Q: The target is a DNA-binding helix-turn-helix protein from Christensenella, or possibly one domain of it.

Target sequence: MDIDFIGDRISKLRSRKGVSQRDMSLSIGQSVGYINRIENKNALPSIPLLFYICDYLGVSLTDFFDTSIEEPALVSELHEETKSLNEQALRYMLGIAKELNKK

Starting binder: DEAEEVYEEFREVYLELREVHEERGAGIVIDESGKEKHYFSAEELEEIREDLEDYKRRVEAARAAGDDEMIRLLIIIARKIIAFLREQIQ

A: All structures and binding effects here are computed predictions, not measurements.

Q: In the starting binder, our first reference, Asp51 touches target Ser46 and hydrogen-bonds to the backbone of target Ile47, while Met70 meets target Phe51. What do D51G and M70T together do to binding?

A: They are predicted to impair it, and no reliable pose emerges. Glycine cannot make that side-chain hydrogen bond and threonine has less reach than methionine, so either replacement could be responsible.

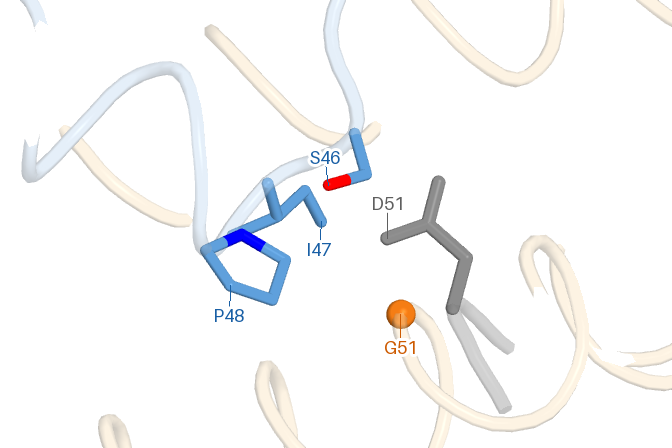
D51G near target Ser46, Ile47 and Pro48, with the old side chain gray, the new residue orange and target residues blue. Here and below, any dashes link polar atoms that lie close in one sampled model; the text counts only contacts that most of the models share.

Q: Binder Asp54 and Arg58, in helix 2, touch target Pro48 and Phe51 respectively; Leu73, in helix 3, meets target Leu61, Thr62 and Phe65. Is the D54W, R58I, L73I variant a weaker or stronger partner?

A: Weaker, the prediction suggests. Its placement on the target is uncertain, so contacts cannot show which replacement hurts.

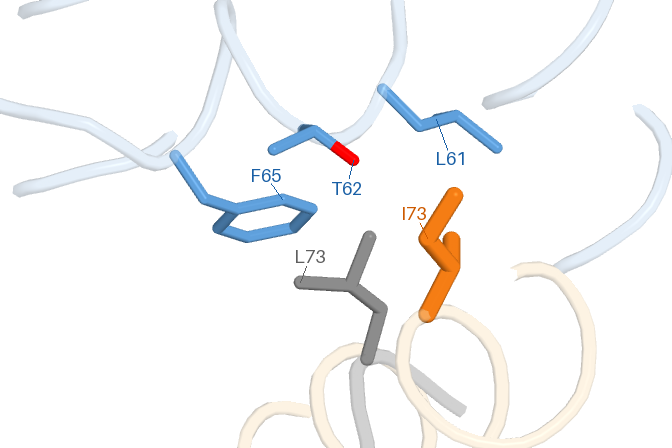
L73I beside target Leu61, Thr62 and Phe65.

Q: Binder Ile81, in helix 3, rests against target Ile47. What does I81F do to affinity?

A: It reduces predicted affinity, leaving no dependable pose. The larger ring may be hard to accommodate in this version of the binder.

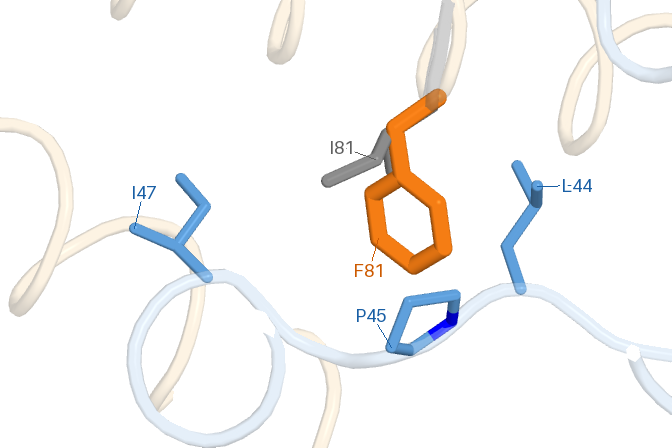
I81F laid onto the reference pose, near target Leu44, Pro45 and Ile47.

Q: Back at binder Asp54 and Arg58, beside target Pro48 and Phe51, how would you categorise D54E with R58A?

A: As affinity-reducing in the model, with no clear bound arrangement. Alanine may be too short to cover target Phe51 as arginine does, though its effect is not isolated.

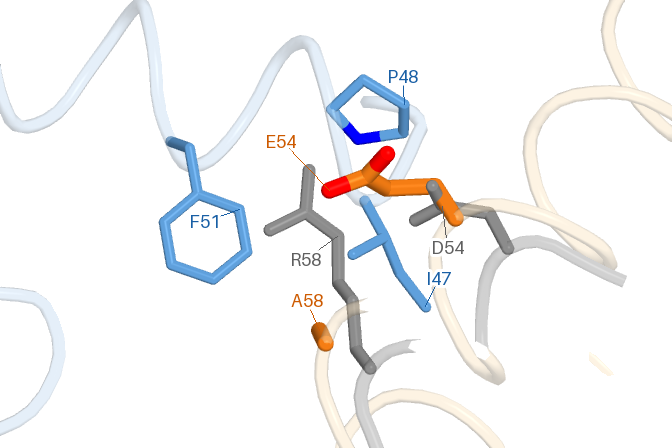
D54E and R58A near target Ile47, Pro48 and Phe51.

Q: Binder Arg58 contacts target Phe51, Ile76 contacts target Phe65, and Phe84 contacts target Ile3 and Leu44. Which way does binding move with R58Y, I76S and F84L?

A: Downward, by prediction, and the pose is unresolved. Shrinking two hydrophobic side chains on helix 3 could cost packing, but the tyrosine may also contribute.

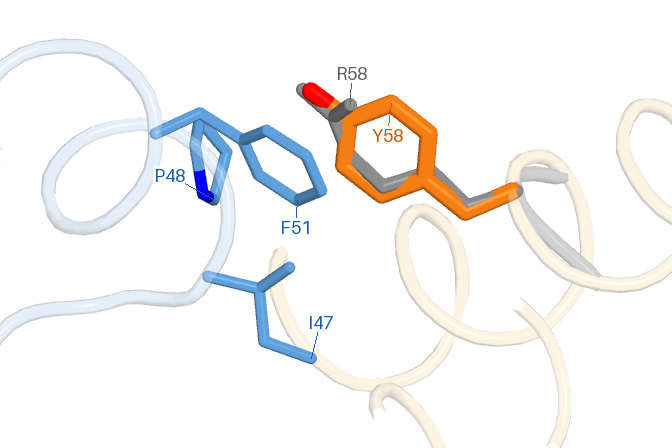
R58Y laid onto the reference pose, near target Ile47, Pro48 and Phe51.

Q: D54E with I81G changes binder residues touching target Pro48 and Ile47. How does it stack up against the reference?

A: Behind it in predicted binding, without a trustworthy pose. Glycine removes a side chain and tends to loosen helices, which is one possible explanation.

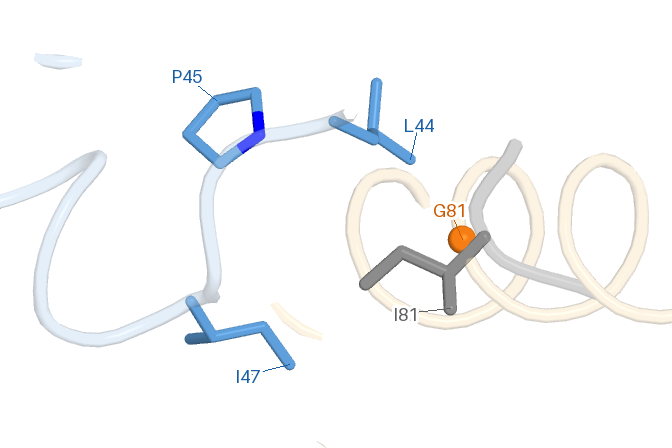
I81G near target Leu44, Pro45 and Ile47.

Q: What does I81K alone do to binding, at that same contact with target Ile47?

A: It leaves predicted binding about unchanged. The lysine only grazes target Leu44, Pro45 and Ser46, so the isoleucine's contact seems dispensable here. Lysine is flexible and suits a helix, which may explain why it is tolerated. The starting binder remains the reference.

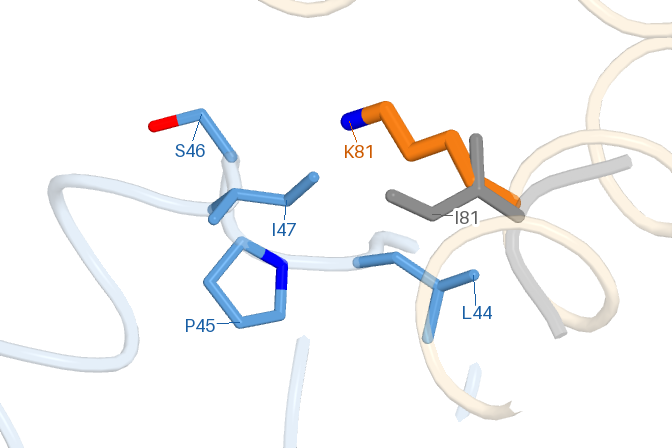
I81K near target Leu44, Pro45, Ser46 and Ile47.

Q: Binder Glu69, in helix 3, just brushes target Thr62. Does E69F make a weaker or stronger partner?

A: Weaker, it appears from the model. There is no convincing pose to explain the loss, though an oily ring may be a poor substitute beside a polar threonine.

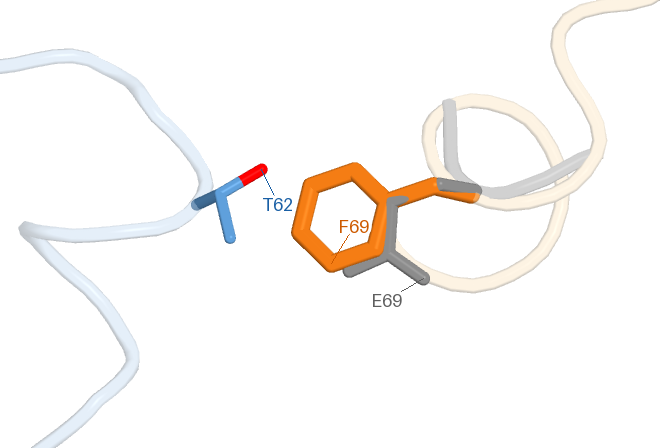
E69F laid onto the reference pose, near target Thr62.

Q: Binder Lys80, in helix 3, hydrogen-bonds to the backbone of target Met1 and Asp2 and lies against target Met1 and Ile6. What does K80L do to affinity?

A: It raises predicted affinity greatly, and this variant becomes the reference. Leucine gives up the hydrogen bonds but still meets target Met1 and Ile6. These nonpolar neighbours probably suit it better, since burying a charge can cost more than its hydrogen bonds repay.

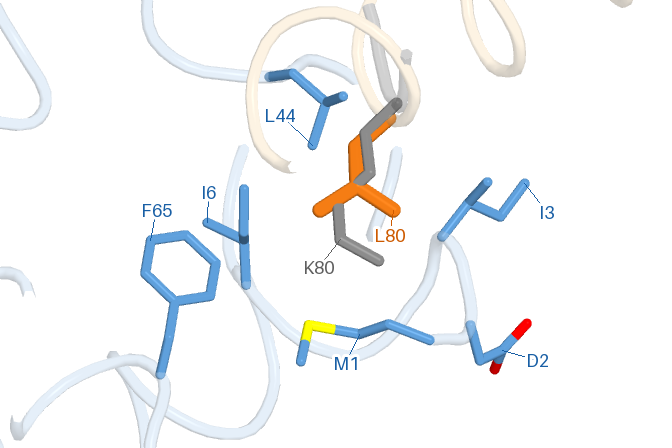
K80L among target Met1, Asp2, Ile6 and Phe65.

Q: Binder Ile81 touches target Ile47, while Leu85, a helical turn away, has no stable target contact. With Leu80 in place, how would you categorise I81F with L85Y?

A: As affinity-enhancing in the prediction, and both are carried forward. Phe81 spans target Ile6, Leu44 and Ile47, and Tyr85 reaches target Leu44. Binder Ile76, Leu80 and Ala83 gain contacts with target Met1, Phe65 and Ile3 respectively, while binder Tyr55 leaves target Ile47 and Phe84 leaves target Asn42.

The rings seem to cover the hydrophobic surface more fully. Since I81F alone sets the starting binder back, its value may depend on Leu80, Tyr85 or both.

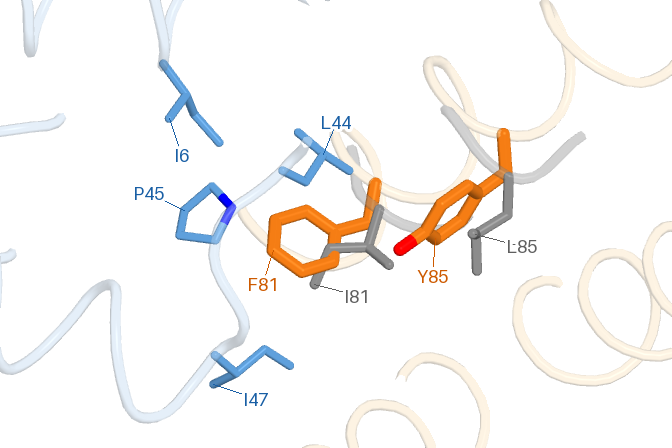
I81F and L85Y near target Ile6, Leu44, Pro45 and Ile47.

Q: Binder Ala83 now meets target Ile3, and Phe84 meets target Ala43 and Leu44. In which direction do A83D and F84I move binding?

A: Sharply downward, as modelled. Asp83 has no lasting contact, and Ile84 touches target Ile3 and Leu44. Binder Ile76 loses target Met1 and Phe65, and Glu69 loses a hydrogen bond to target Thr62. A charge beside a hydrophobic residue, the missing ring, or both may unsettle helix 3.

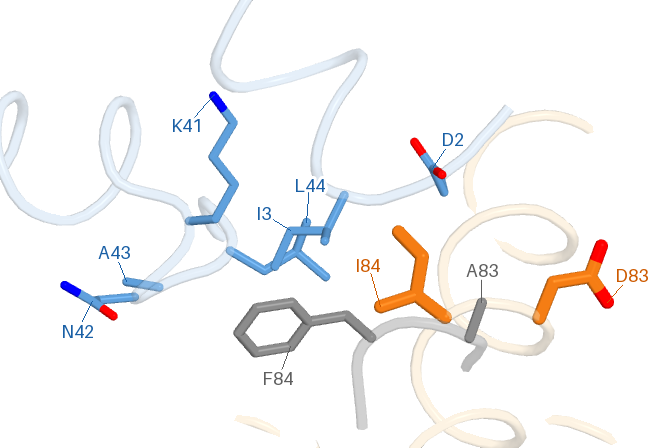
F84I and A83D near target Ile3, Ala43 and Leu44.

Q: Binder Glu16 and Gln88 make no consistent target contact, and Glu36, on strand 2, grazes target Asn42. How does the E16K, E36K, Q88N variant compare with the reference?

A: Roughly level in predicted binding, so it is not kept. Lys36 hydrogen-bonds to target Asn42 and binder Phe84 gains target Lys41, while Lys16 and Asn88 stay unengaged. Extra contacts need not bring a net gain.

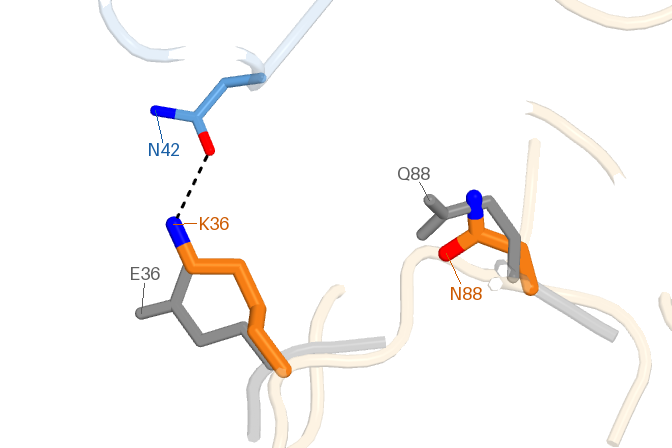
E36K and Q88N, shown with target Asn42.

Q: Binder Val13, in helix 1, and Arg63, in helix 2, also lack steady contacts. What do V13A and R63K do to binding when combined with E36K, beside target Asn42?

A: Together they enhance predicted binding, and all three join the reference. Lys36 again bonds to target Asn42 and binder Phe84 gains target Lys41, while Ala83 loses target Ile3. Neither Ala13 nor Lys63 engages the target. The previous variant gains the same contacts without benefit, so they do not explain this improvement.

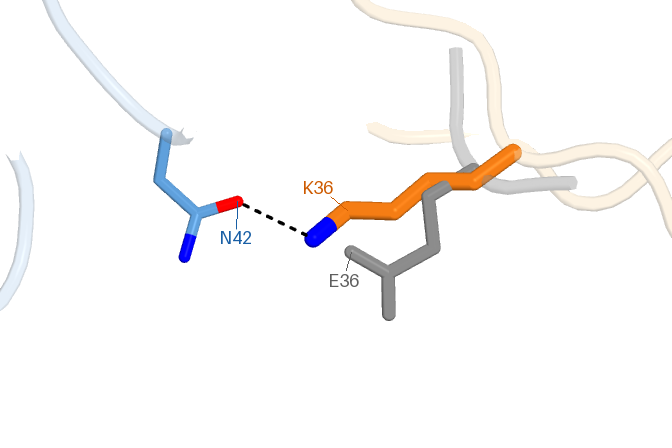
E36K beside target Asn42.

Q: Binder Leu80 sits against target Met1, Ile6 and Phe65. Is the L80I variant a weaker or stronger partner?

A: Apparently neither, by prediction, and Leu80 stays. Isoleucine loses target Phe65 but holds Met1 and Ile6, suggesting that a similarly sized hydrophobic side chain is enough.

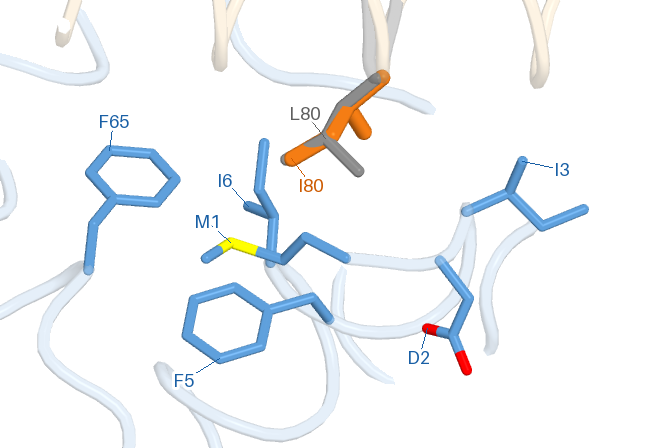
L80I among target Met1, Ile6 and Phe65.

Q: Binder Asp54 touches target Pro48, and Ile77 nestles among target Ile47, Leu50, Leu61 and Phe65. What do D54E and I77V do to affinity?

A: They leave computed affinity about where it is, and the reference stands. Val77 retains only target Leu50 and Phe65, and binder Leu73 loses that phenylalanine. However, Glu54 keeps target Pro48 and, along with binder Arg58, picks up target Ile47. These conservative changes may be individually mild or may offset each other.

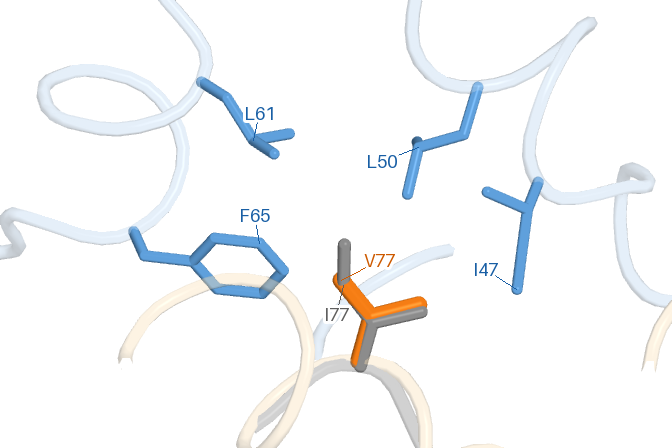
I77V among target Ile47, Leu50, Leu61 and Phe65.

Q: Binder Asp51 touches target Ser46 and bonds to the backbone of target Ile47. Ile76 and Leu80 both meet target Met1 and Phe65, with Leu80 also reaching target Ile6. How would you categorise D51L, I76L and L80N together?

A: As strongly affinity-reducing in the model. Leu51 touches target Ile47 without the hydrogen bond, Leu76 keeps only target Phe65, and Asn80 meets target Phe5 and Ile6. Binder Asp54 and Leu73 also lose contacts, though Arg58 reaches target Ile47. The lost bond and a polar amide in hydrophobic surroundings are plausible causes, but neither is isolated.

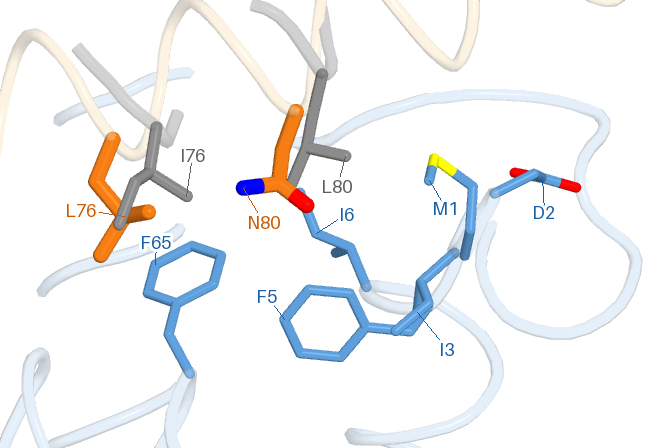
L80N and I76L near target Met1, Phe5, Ile6 and Phe65.

Q: Binder Glu87 lies against target Ile3. Which way does binding go when E87L accompanies L80A, at the contact with target Met1, Ile6 and Phe65?

A: Steeply downward, according to the prediction. Ala80 scarcely reaches those residues, while Leu87 keeps target Ile3, now joined by binder Ala83. Binder Leu73 loses target Phe65 and Ile76 loses target Met1. Lost bulk at position 80 is the likelier cause, although E87L may share the blame.

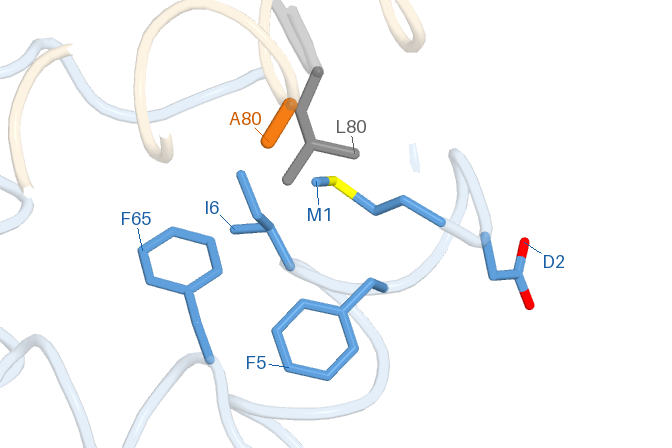
L80A near target Met1, Ile6 and Phe65.

Q: Binder Lys36 bonds to target Asn42, Phe81 covers target Ile6, Leu44, Ser46 and Ile47, and Glu87 touches target Ile3. How does the K36E, F81E, E87D variant stack up?

A: Behind the reference in predicted binding. Glu36 loses the bond, Glu81 keeps only target Leu44, and Asp87 has no stable contact. Binder Glu69, Phe84 and Tyr85 lose target Thr62, Lys41 and Leu44 respectively, while Tyr55 and Phe84 regain target Ile47 and Asn42. Trading a ring for a charge on a hydrophobic surface probably hurts, though all three replacements could matter.

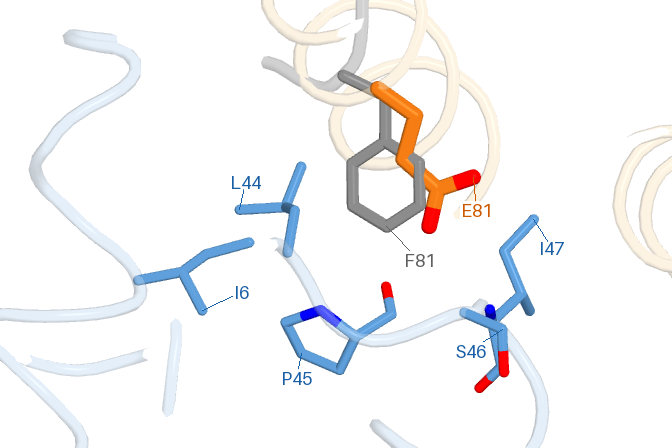
F81E near target Ile6, Leu44, Ser46 and Ile47.

Q: Which design is best overall?

A: The one carrying V13A, E36K, R63K, K80L, I81F and L85Y. It is predicted to bind far better than the start, with a confidently modelled interface.

Final binder: DEAEEVYEEFREAYLELREVHEERGAGIVIDESGKKKHYFSAEELEEIREDLEDYKRRVEAAKAAGDDEMIRLLIIIARLFIAFYREQIQ

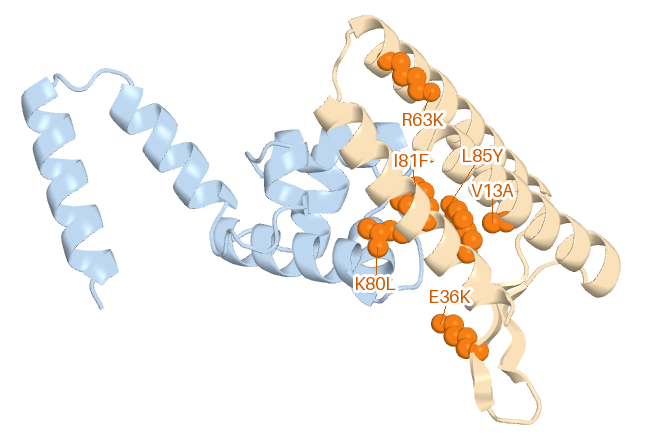
The whole final complex, with the target pale blue, the binder pale orange and side chains that differ from the start as orange spheres.

Q: What does this target want from a binder?

A: The predictions favor a hydrophobic face on helix 3, covering target Met1, Ile6, Leu44, Ile47, Leu50, Leu61 and Phe65. Binder position 80 gives the clearest lesson: leucine does far better than lysine, and isoleucine serves about as well as leucine. Alongside Leu80, the aromatic pair Phe81 and Tyr85 is favored. Binder Met70, Leu73, Ile76, Ile77 and Phe84 complete the face, with valine tolerated at 77 when paired with Glu54.

Around it, the best design places polar side chains. Binder Asp51, Glu69 and Lys36 hydrogen-bond to the target's Ile47 backbone, Thr62 and Asn42, while binder Asp54, Arg58 and Glu87 rest on target Pro48, Phe51 and Ile3. Their separate contributions are less certain.

The predictions disfavor phenylalanine at binder position 69, and at 81 in the otherwise unchanged starting binder. On the evidence of combined replacements only, they also argue against small or polar residues at 80, glycine or glutamate at 81, aspartate at 83, and giving up Asp51, Arg58 or the ring of Phe84.